The surface of the bacterial toxin RelE covered by this nanobody spans helices, strands and loops. It is rich in arginine, with a few acidic and hydrophobic side chains among the positive charges.

Target sequence: MTWTIKYTSTAKVQLRKLDRPVAARILDYMDQRVAILDDPRTLGKALSGNLGGLWRYRVGDCRVICEIQGTSVSILVVKIGNRREVYR

Starting nanobody: EVQLVESGGGVVQPGGSLRLSCAASGFTEPPENSYWYRQAAGIERELIAAINEDNYPAYVDSVKGRFTISRDNSENTMYLQMNSLRAEDTGLYYCATDDEEDDDPDPDYWGQGTLVTVSS

The two are predicted to dock like this:
């Protein structure tokens, strides 16, 4: 079973602001690792609190925040952010 | 220094089974995710299975139901049990892990690979 990856308007804007190689890595990670596995939750972590119900993947210095829509076999990327200064 | 060493590859007939091992050493913290990839001649490496730090597995469609990824944390060893092997499963099999401290999108550590040949 292959999951369909969708991006919100906000996530598309955030993706376009990234350097092209970084954006390509995020697209490849979602398409070539997350989408092709039978259980997309295996590679990421559940978020809690205000972001409860959402799922987080790590791609380089970026975090990819998603809603996993099991009924439609789709993953909606809602937010993409960078944590560069915290750990470098 | 992190090292991954695969073993268990060999020549087997279609319909046969093999069990691959990936011995890991040098980790200061357990990796978040571990993977098996395979590479057929002339093709890029492809992900076939993953397992997280809680031992929950995931598989691609082409191997689901035939292959089982597992891990024995007490021995720092990951396994791939391959059943019902087919000619298209022939290739070089790699284990890989993420660096716990580095958020690199590609797996940071790779083994040298172990060859699986399925031929009649």
């Amino acid at each position: 079973m292959t999951w369909t990856i969708k991006y919100t308007s906000t996530a598309k804007v955030q993706l376009r602001k990234l350097d092209r190689p970084v954006a390509a890595r995020i697209l490849d990670y979602m398409d070539q690792r997350v989408a092709i596995l039978d259980d997309p939750r295996t590679l990421g972590k559940a978020l809690s609190g205000n972001l409860g119900g959402l799922w987080r993947y790590r791609v380089g210095d970026c975090r990819v925040i998603c809603e996993i829509q099991g009924t439609s076999v789709s993953i909606l990327v809602v937010k993409i952010g960078n944590r560069r200064e915290v750990y470098r | 220094e992190v090292q991954l060493v695969e073993s268990g590859g060999g020549v087997v007939q279609p319909g046969g089974s093999l069990r691959l091992s990936c011995a890991a050493s040098g980790f200061t913290e357990p990796p978040e995710n571990s993977y098996w990839y395979r590479q057929a001649a002339g093709i890029e490496r492809e992900l076939i299975a993953a397992i997280n730090e809680d031992n929950y597995p995931a598989y691609v469609d082409s191997v689901k139901g035939r292959f089982t990824i597992s891990r024995d944390n007490s021995e720092n060893t990951m396994y791939l049990q391959m059943n019902s092997l087919r000619a298209e499963d022939t290739g070089l099999y790699y284990c890989a892990t993420d660096d716990e401290e580095d958020d690199d999108p590609d797996p940071d550590y790779w083994g040298q690979g172990t060859l699986v040949t399925v031929s009649s």

The structures and outcomes here are all predictions, with no binding measurements behind them. Numbering runs sequentially along each chain, not by an antibody scheme. Target residues are marked as RelE's, and all others are the binder's. Each variant is made from the baseline, the best design so far.

## Variant 1

Asn33 hydrogen-bonds to RelE Leu43, while Tyr56 and Asp104 graze the target. What follows from serine, lysine and glycine in their respective places?

The variant scores above the starting design and becomes the baseline. Ser33 gives up its bond, but the Gly104 backbone gains one to RelE Arg33. Glycine's flexibility may help CDR3 settle, though no edit is tested alone.

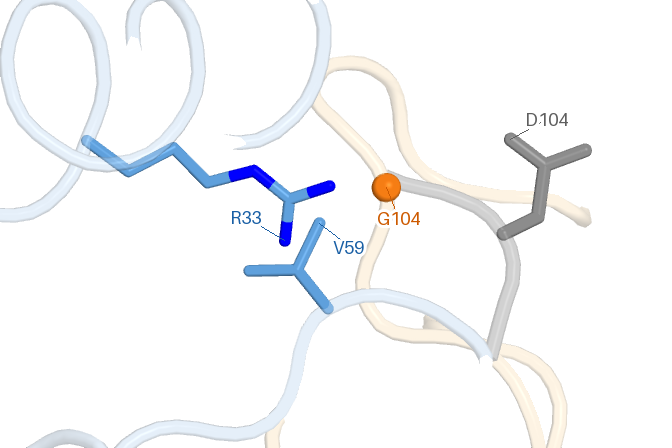
Glycine in place of Asp104 near RelE Arg33 and Val59, with old side chains gray, new orange and target residues blue. Here and below, any dashes link polar atoms that lie close in one sampled model; the discussion ignores those that don't recur across predictions.

## Variant 2

Glu32 forms a salt bridge with RelE Arg58, Ala58 rests against RelE Thr42, and the Asp106 backbone bonds to RelE Arg33. How do threonine, serine and methionine fare in their places?

They score below the baseline. Ser58 adds a hydrogen bond to RelE Thr42, which probably cannot repay the loss of the salt bridge and backbone bond.

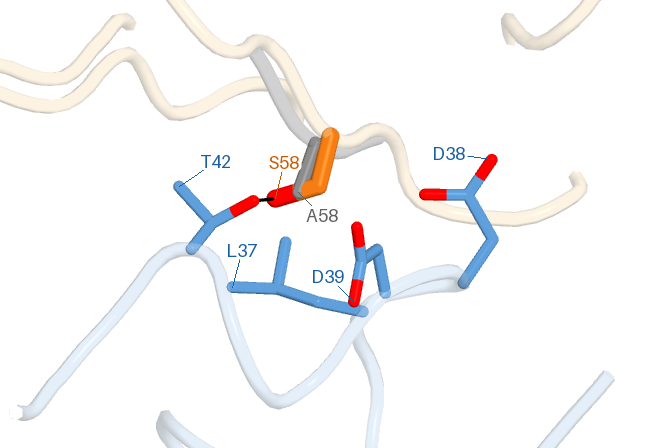
Serine in place of Ala58, beside RelE Leu37 and Thr42.

## Variant 3

What about leucine in place of Asn52, Glu100 and Asp102, which hydrogen-bond to RelE Thr42, Arg58 and Gly60 respectively?

The result scores far below the baseline, and no reliable binding arrangement emerges. Removing three polar side chains, two of them acidic, plausibly suits this basic surface poorly.

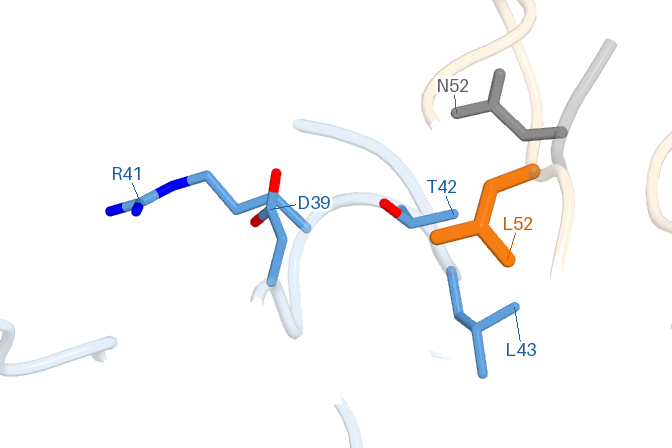
Leucine in place of Asn52, overlaid on the baseline pose near RelE Thr42.

## Variant 4

Ala50 brushes RelE Leu37, Asn52 bonds to RelE Thr42, and Asp103 pairs with RelE Arg58. What happens with phenylalanine in place of Ala50 and Asp103, and serine in place of Asn52?

This variant scores far below the baseline and cannot be placed with confidence. Crowding at position 50 or lost polar contacts could be responsible.

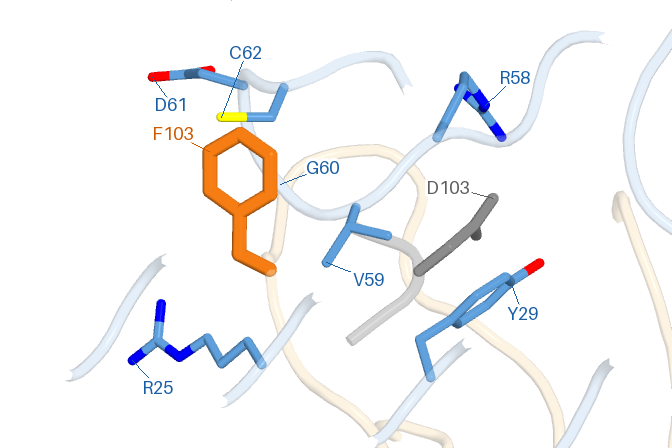
Phenylalanine in place of Asp103, overlaid on the baseline pose near RelE Tyr29 and Arg58.

## Variant 5

Tyr35 hydrogen-bonds to RelE Arg33, Ala58 lies against RelE Leu37, and the Glu100 backbone bonds to RelE Arg58. What do phenylalanine, isoleucine and aspartate do in their places?

They score far below the baseline, leaving the pose uncertain. Phenylalanine lacks tyrosine's bonding hydroxyl, and isoleucine may overfill alanine's space.

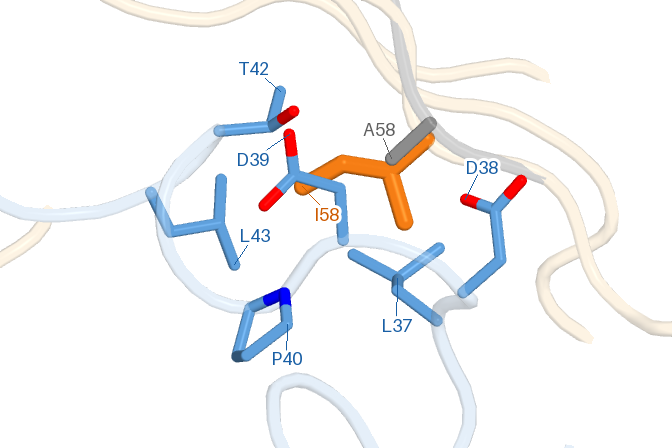
Isoleucine in place of Ala58, overlaid on the baseline pose near RelE Leu37 and Thr42.

## Variant 6

Three CDR3 residues meet RelE Arg33: Asp98 by salt bridge, Pro105 by backbone bond and Pro107 by packing. What comes of threonine, valine and tyrosine in their places?

The variant scores above the baseline and takes over that role. The binder shifts, setting Val105 against RelE Gly60 and Asp61, while Thr98 and Tyr107 only skim the target. Tyr37 now bonds to RelE Arg33, and Glu100 and Asp106 engage RelE Arg58. Removing two rigid prolines may let the loop bring its acids to new partners.

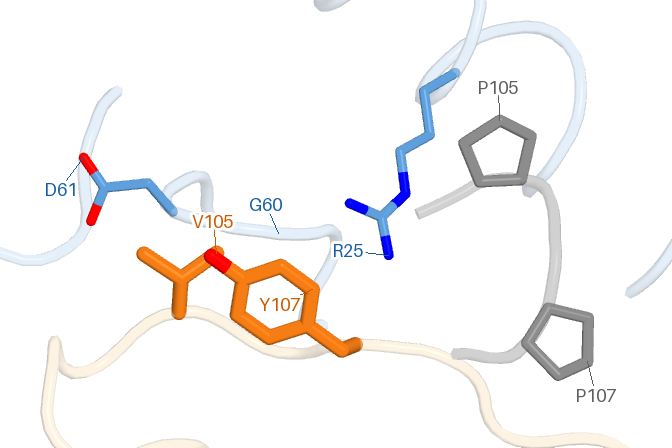
Valine in place of Pro105 and tyrosine in place of Pro107, near RelE Arg25, Gly60 and Asp61.

## Variant 7

Ala58 sits against RelE Leu37, Asp106 pairs with RelE Arg58 and Arg63, and Tyr107 grazes RelE Arg25. How do serine, phenylalanine and arginine compare in their places?

They score about level with the baseline, which stays. Ser58 packs as alanine did, and Arg107 finds no lasting partner. Phe106 lies against both of aspartate's former salt-bridge partners, perhaps offsetting the bridges lost there and at Glu100.

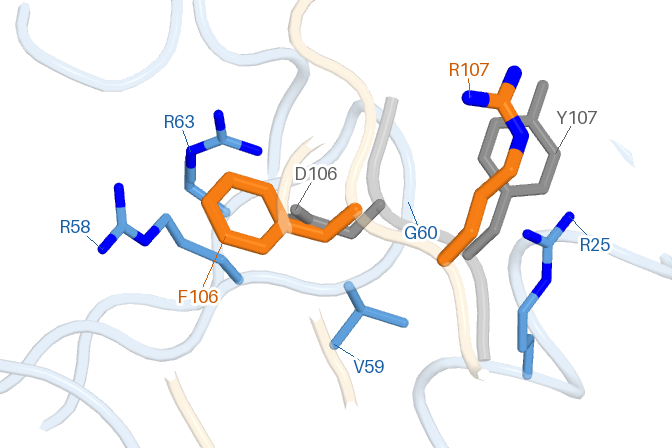
Phenylalanine in place of Asp106 and arginine in place of Tyr107, near RelE Arg25, Arg58 and Arg63.

## Variant 8

In CDR1, Glu32 pairs with RelE Arg56 and Arg58, Ser33 brushes RelE Leu43, and Tyr35 holds RelE Arg33 and Leu43. What if aspartate, glycine and serine take their places?

The design scores far below the baseline. Asp32 still forms salt bridges, to RelE Lys45 and Arg58, but Gly33 and Ser35 lose contact, and Asn52 loses its hydrogen bond. The missing tyrosine is a likely cause.

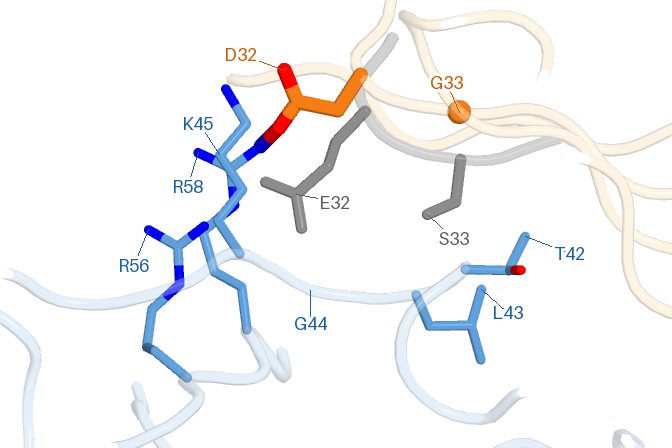
Aspartate in place of Glu32 and glycine in place of Ser33, near RelE Lys45, Arg56 and Arg58.

## Variant 9

Asp99 has no steady partner, whereas Ala58 touches RelE Leu37 and Asp106 pairs with RelE Arg58 and Arg63. What results from valine, serine and phenylalanine in their places?

The variant roughly ties with the baseline and is not kept. Val99 stays unengaged, Ser58 preserves the packing, and Phe106 again appears to trade charge pairing for contact through its ring.

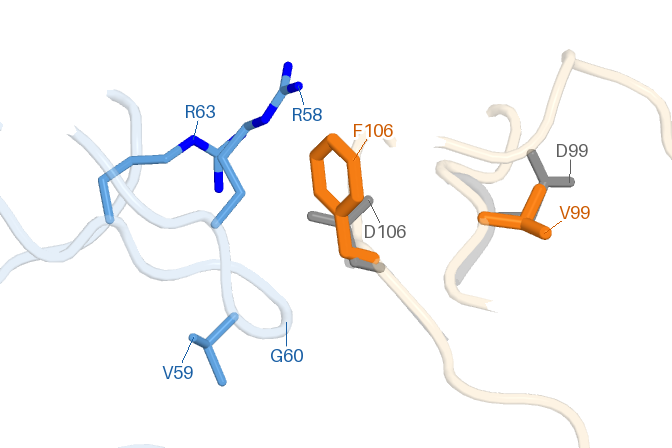
Phenylalanine in place of Asp106 and valine in place of Asp99, with RelE Arg58 and Arg63.

## Variant 10

Glu32 bridges RelE Arg56 and Arg58, Ser33 skims RelE Leu43, and Ala58 meets RelE Thr42. Where do threonine, asparagine and serine in their places leave the design?

It scores below the baseline. Asn33 gains packing and Ser58 a hydrogen bond, but Thr32 holds nothing steadily. As in variant 2, losing the glutamate seems the main cost.

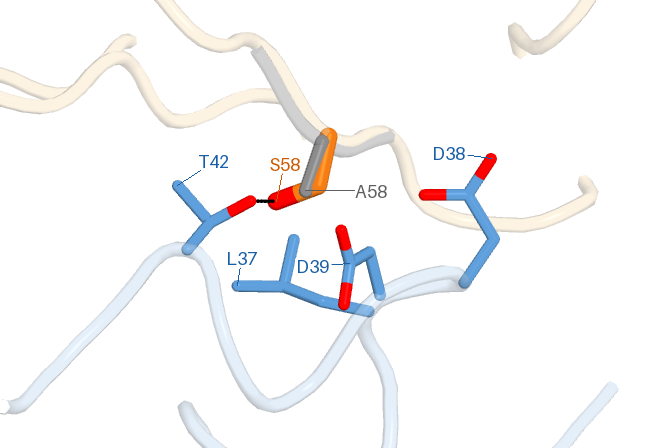
Serine in place of Ala58, near RelE Leu37, Asp39 and Thr42.

## Variant 11

Asp54 and Asn55 lack steady contacts, while Asp106 pairs with two RelE arginines. What changes with glutamate, glycine and phenylalanine in their places?

The variant scores about the same, so the baseline stands. Phe106 rests on RelE Arg58, and Glu54 gains a salt bridge to RelE Lys45 as Glu100 loses its own. Gains and losses may cancel.

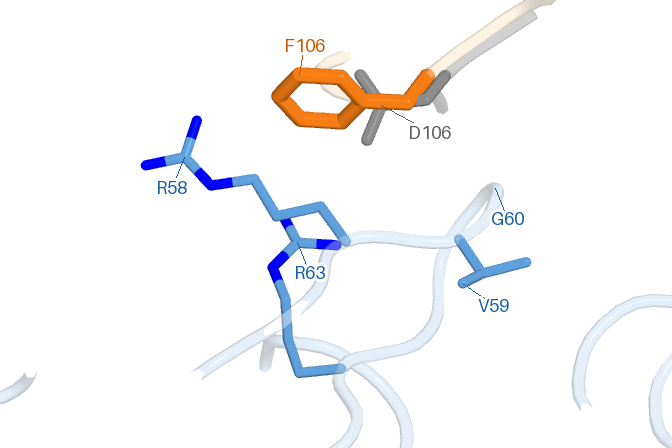
Phenylalanine in place of Asp106, beside RelE Arg58 and Gly60.

## Variant 12

Ser33 lightly touches RelE Leu43, Asp106 bridges RelE Arg58 and Arg63, and Tyr107 skims RelE Arg25. How about asparagine, phenylalanine and arginine in their places?

These score on a par with the baseline and are left behind. Asn33 regains its original hydrogen bond, and Arg107 remains peripheral. Phe106 keeps the backbone bonds to RelE Arg25 and Gly60, which may help explain why it is tolerated.

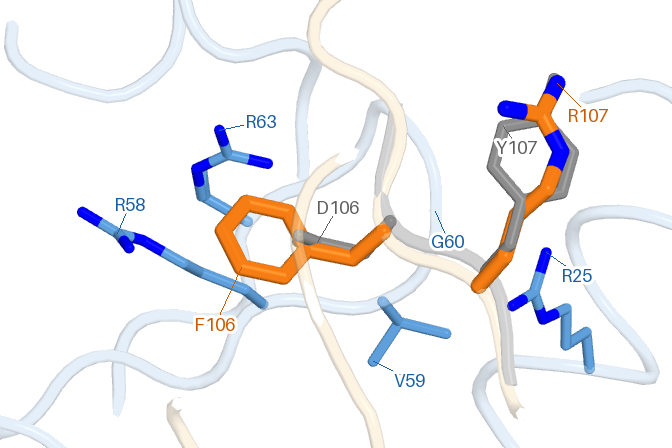
Phenylalanine in place of Asp106 and arginine in place of Tyr107, near RelE Arg25, Arg58 and Gly60.

## Variant 13

Glu32 pairs with RelE Arg56 and Arg58, Lys56 brushes RelE Thr42, and Asp108 pairs with RelE Arg33. What follows from tyrosine in place of both acids and histidine in place of Lys56?

This scores far below the baseline. In a shifted pose, Tyr32 disengages, and Tyr108 hydrogen-bonds to RelE Arg33 while Tyr35 and Tyr37 cease to. A new salt bridge from Glu101 to RelE Arg56 apparently cannot replace the two acids.

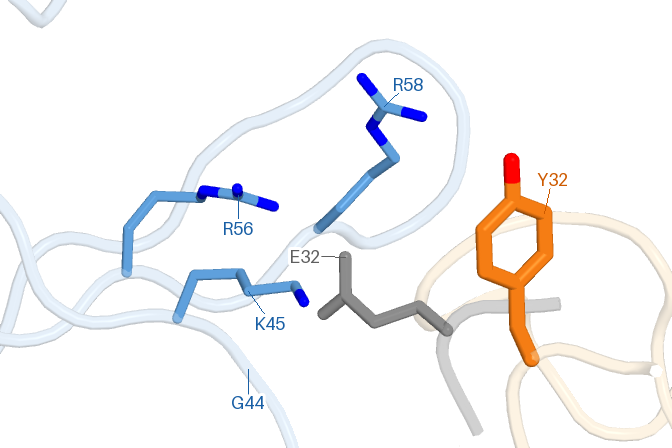
Tyrosine in place of Glu32, near RelE Lys45, Arg56 and Arg58.

## Variant 14

In CDR2, Glu53 pairs with RelE Lys45, Lys56 grazes RelE Thr42, and the Tyr59 backbone bonds to RelE Asp38. What do aspartate, phenylalanine and asparagine bring in their places?

The variant scores below the baseline. All three positions keep their contacts, and only the packing of Lys64 against RelE Asp38 disappears, so the contacts leave the drop largely unexplained.

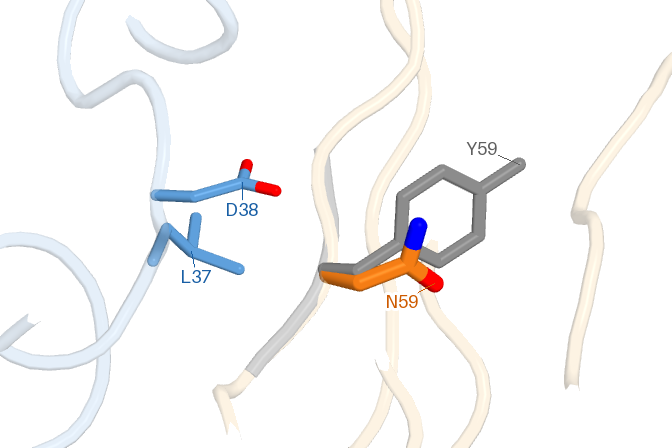
Asparagine in place of Tyr59, beside RelE Leu37 and Asp38.

## Variant 15

Ile51 and Gly104 touch the target only lightly, while Asp108 forms a salt bridge with RelE Arg33. How do leucine, alanine and asparagine fare in their places?

Together they score far below the baseline. Leu51 and Asn108 lack steady contacts, and the pose shifts, costing Val105 and Asp106 some of their hold. Either the lost charge or a stiffer backbone at position 104 could unsettle CDR3.

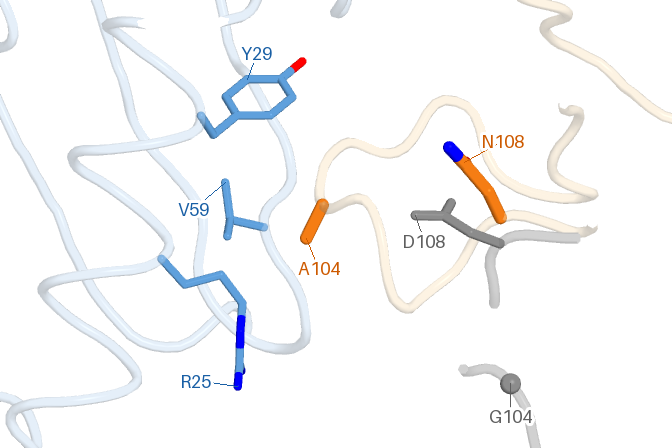
Alanine in place of Gly104 and asparagine in place of Asp108, with RelE Arg25, Tyr29 and Val59.

## Variant 16

Glu32 and Asp106 each pair with two RelE arginines, and Val105 lies against RelE Gly60 and Asp61. What of aspartate in place of Glu32, proline in place of Val105 and tyrosine in place of Asp106?

The combination scores below the baseline. Tyr106 bonds to RelE Arg33, but Asp32 and Pro105 hardly reach the target. Losing both sets of salt bridges probably contributes.

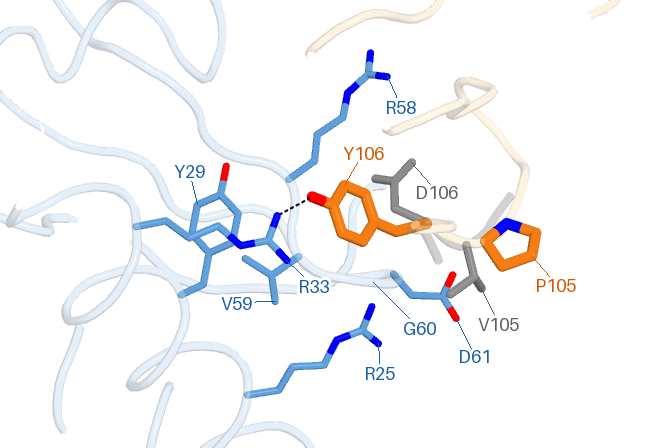
Tyrosine in place of Asp106 and proline in place of Val105, near RelE Arg33, Gly60 and Asp61.

## Variant 17

Thr98 brushes RelE Arg33, Asp108 pairs with it, and Tyr107 grazes RelE Arg25. What happens with leucine in place of Thr98 and Asp108, and phenylalanine in place of Tyr107?

The design scores far below the baseline. None of the new residues keeps steady contact, and Tyr37, Val105 and Asp106 lose interactions too. Removal of Asp108, shared with variants 13 and 15, is the leading suspect.

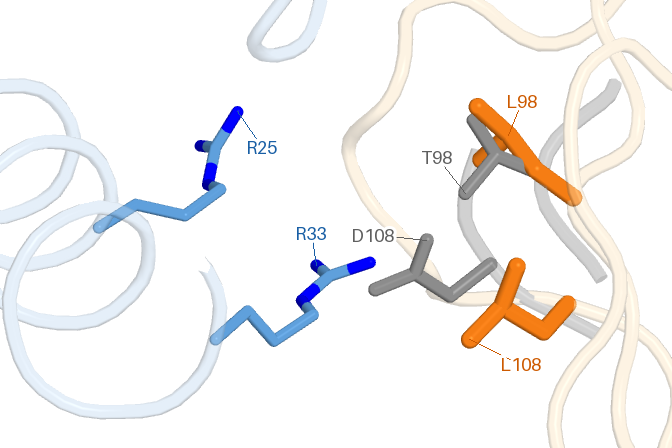
Leucine in place of Asp108 and Thr98, with RelE Arg25 and Arg33.

## Variant 18

Glu53 pairs with RelE Lys45, Asn55 has no steady partner, and Ala58 rests on RelE Leu37, Asp39 and Thr42. What if aspartate, glycine and serine take their places?

The variant scores about even with the baseline, which is retained. Asp53 keeps the salt bridge and Ser58 the packing, while Gly55 stays free, consistent with mild edits that preserve the chemistry.

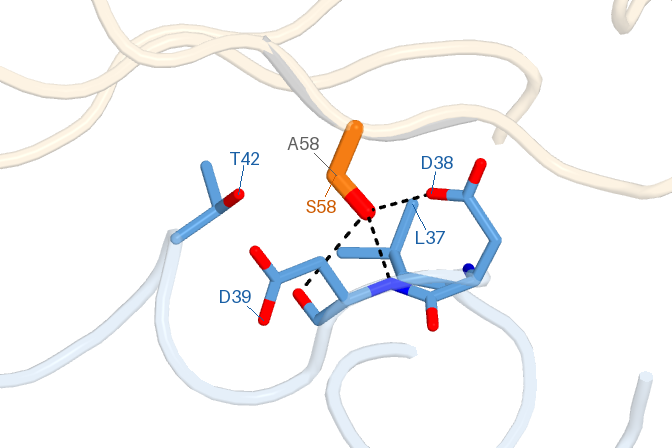
Serine in place of Ala58, against RelE Leu37, Asp39 and Thr42.

## Variant 19

Ala50 sits against RelE Leu37, while Lys56 and Gly104 make only glancing contacts. How do glycine, arginine and glutamate compare in their places?

They score far below the baseline. Arg56 gains a salt bridge to RelE Asp39, but Glu104 finds no partner, and Tyr35 and Asn52 lose their hydrogen bonds. Removing alanine's packing or glycine's flexibility may disturb the wider interface.

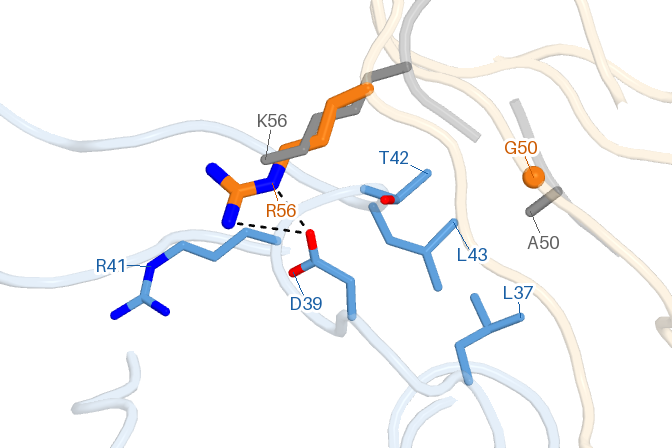
Arginine in place of Lys56 and glycine in place of Ala50, near RelE Leu37, Asp39 and Thr42.

## What RelE wants from a binder

The best design is variant 6, which scores far above the start. It carries Ser33, Lys56 and Gly104 from variant 1, plus Thr98, Val105 and Tyr107.

Final sequence: EVQLVESGGGVVQPGGSLRLSCAASGFTEPPESSYWYRQAAGIERELIAAINEDNKPAYVDSVKGRFTISRDNSENTMYLQMNSLRAEDTGLYYCATTDEEDDGVDYDYWGQGTLVTVSS

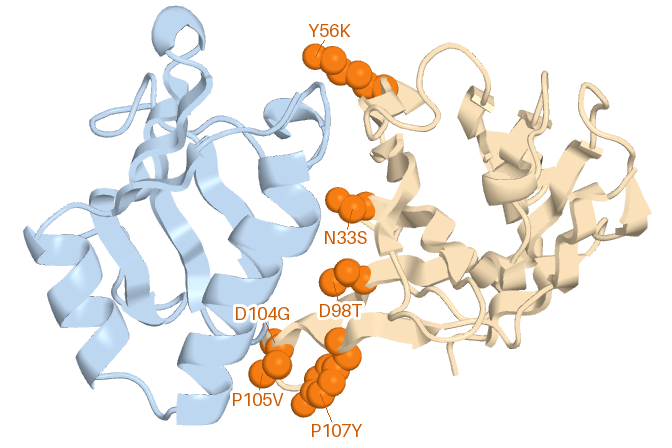
The final complex, with RelE pale blue, the binder pale orange and side chains that differ from the start as orange spheres.

The predictions favor acids placed to meet RelE's positive charges: Glu32 at RelE Arg56 and Arg58, Asp108 at RelE Arg33, and either acid at position 53 for RelE Lys45. Tyr35 and Tyr37 add hydrogen bonds to RelE Arg33, and Asn52 holds the backbone of RelE Thr42. Framework Leu47 and Val60 cover RelE Ile36, while Lys64 and the Tyr59 backbone hold RelE Asp38.

They also favor small side chains against RelE Leu37, with alanine at 50 and alanine or serine at 58, and a CDR3 with Gly104 and without prolines at 105 and 107. Position 106 accepts aspartate or phenylalanine.

Because the edits came in threes, each residue's role is an inference. Still, for predicted binding, avoid replacing Glu32, Tyr35, Ala50, Asn52, Gly104 or Asp108, since every variant that did so scores below its baseline, even when it gains a salt bridge elsewhere.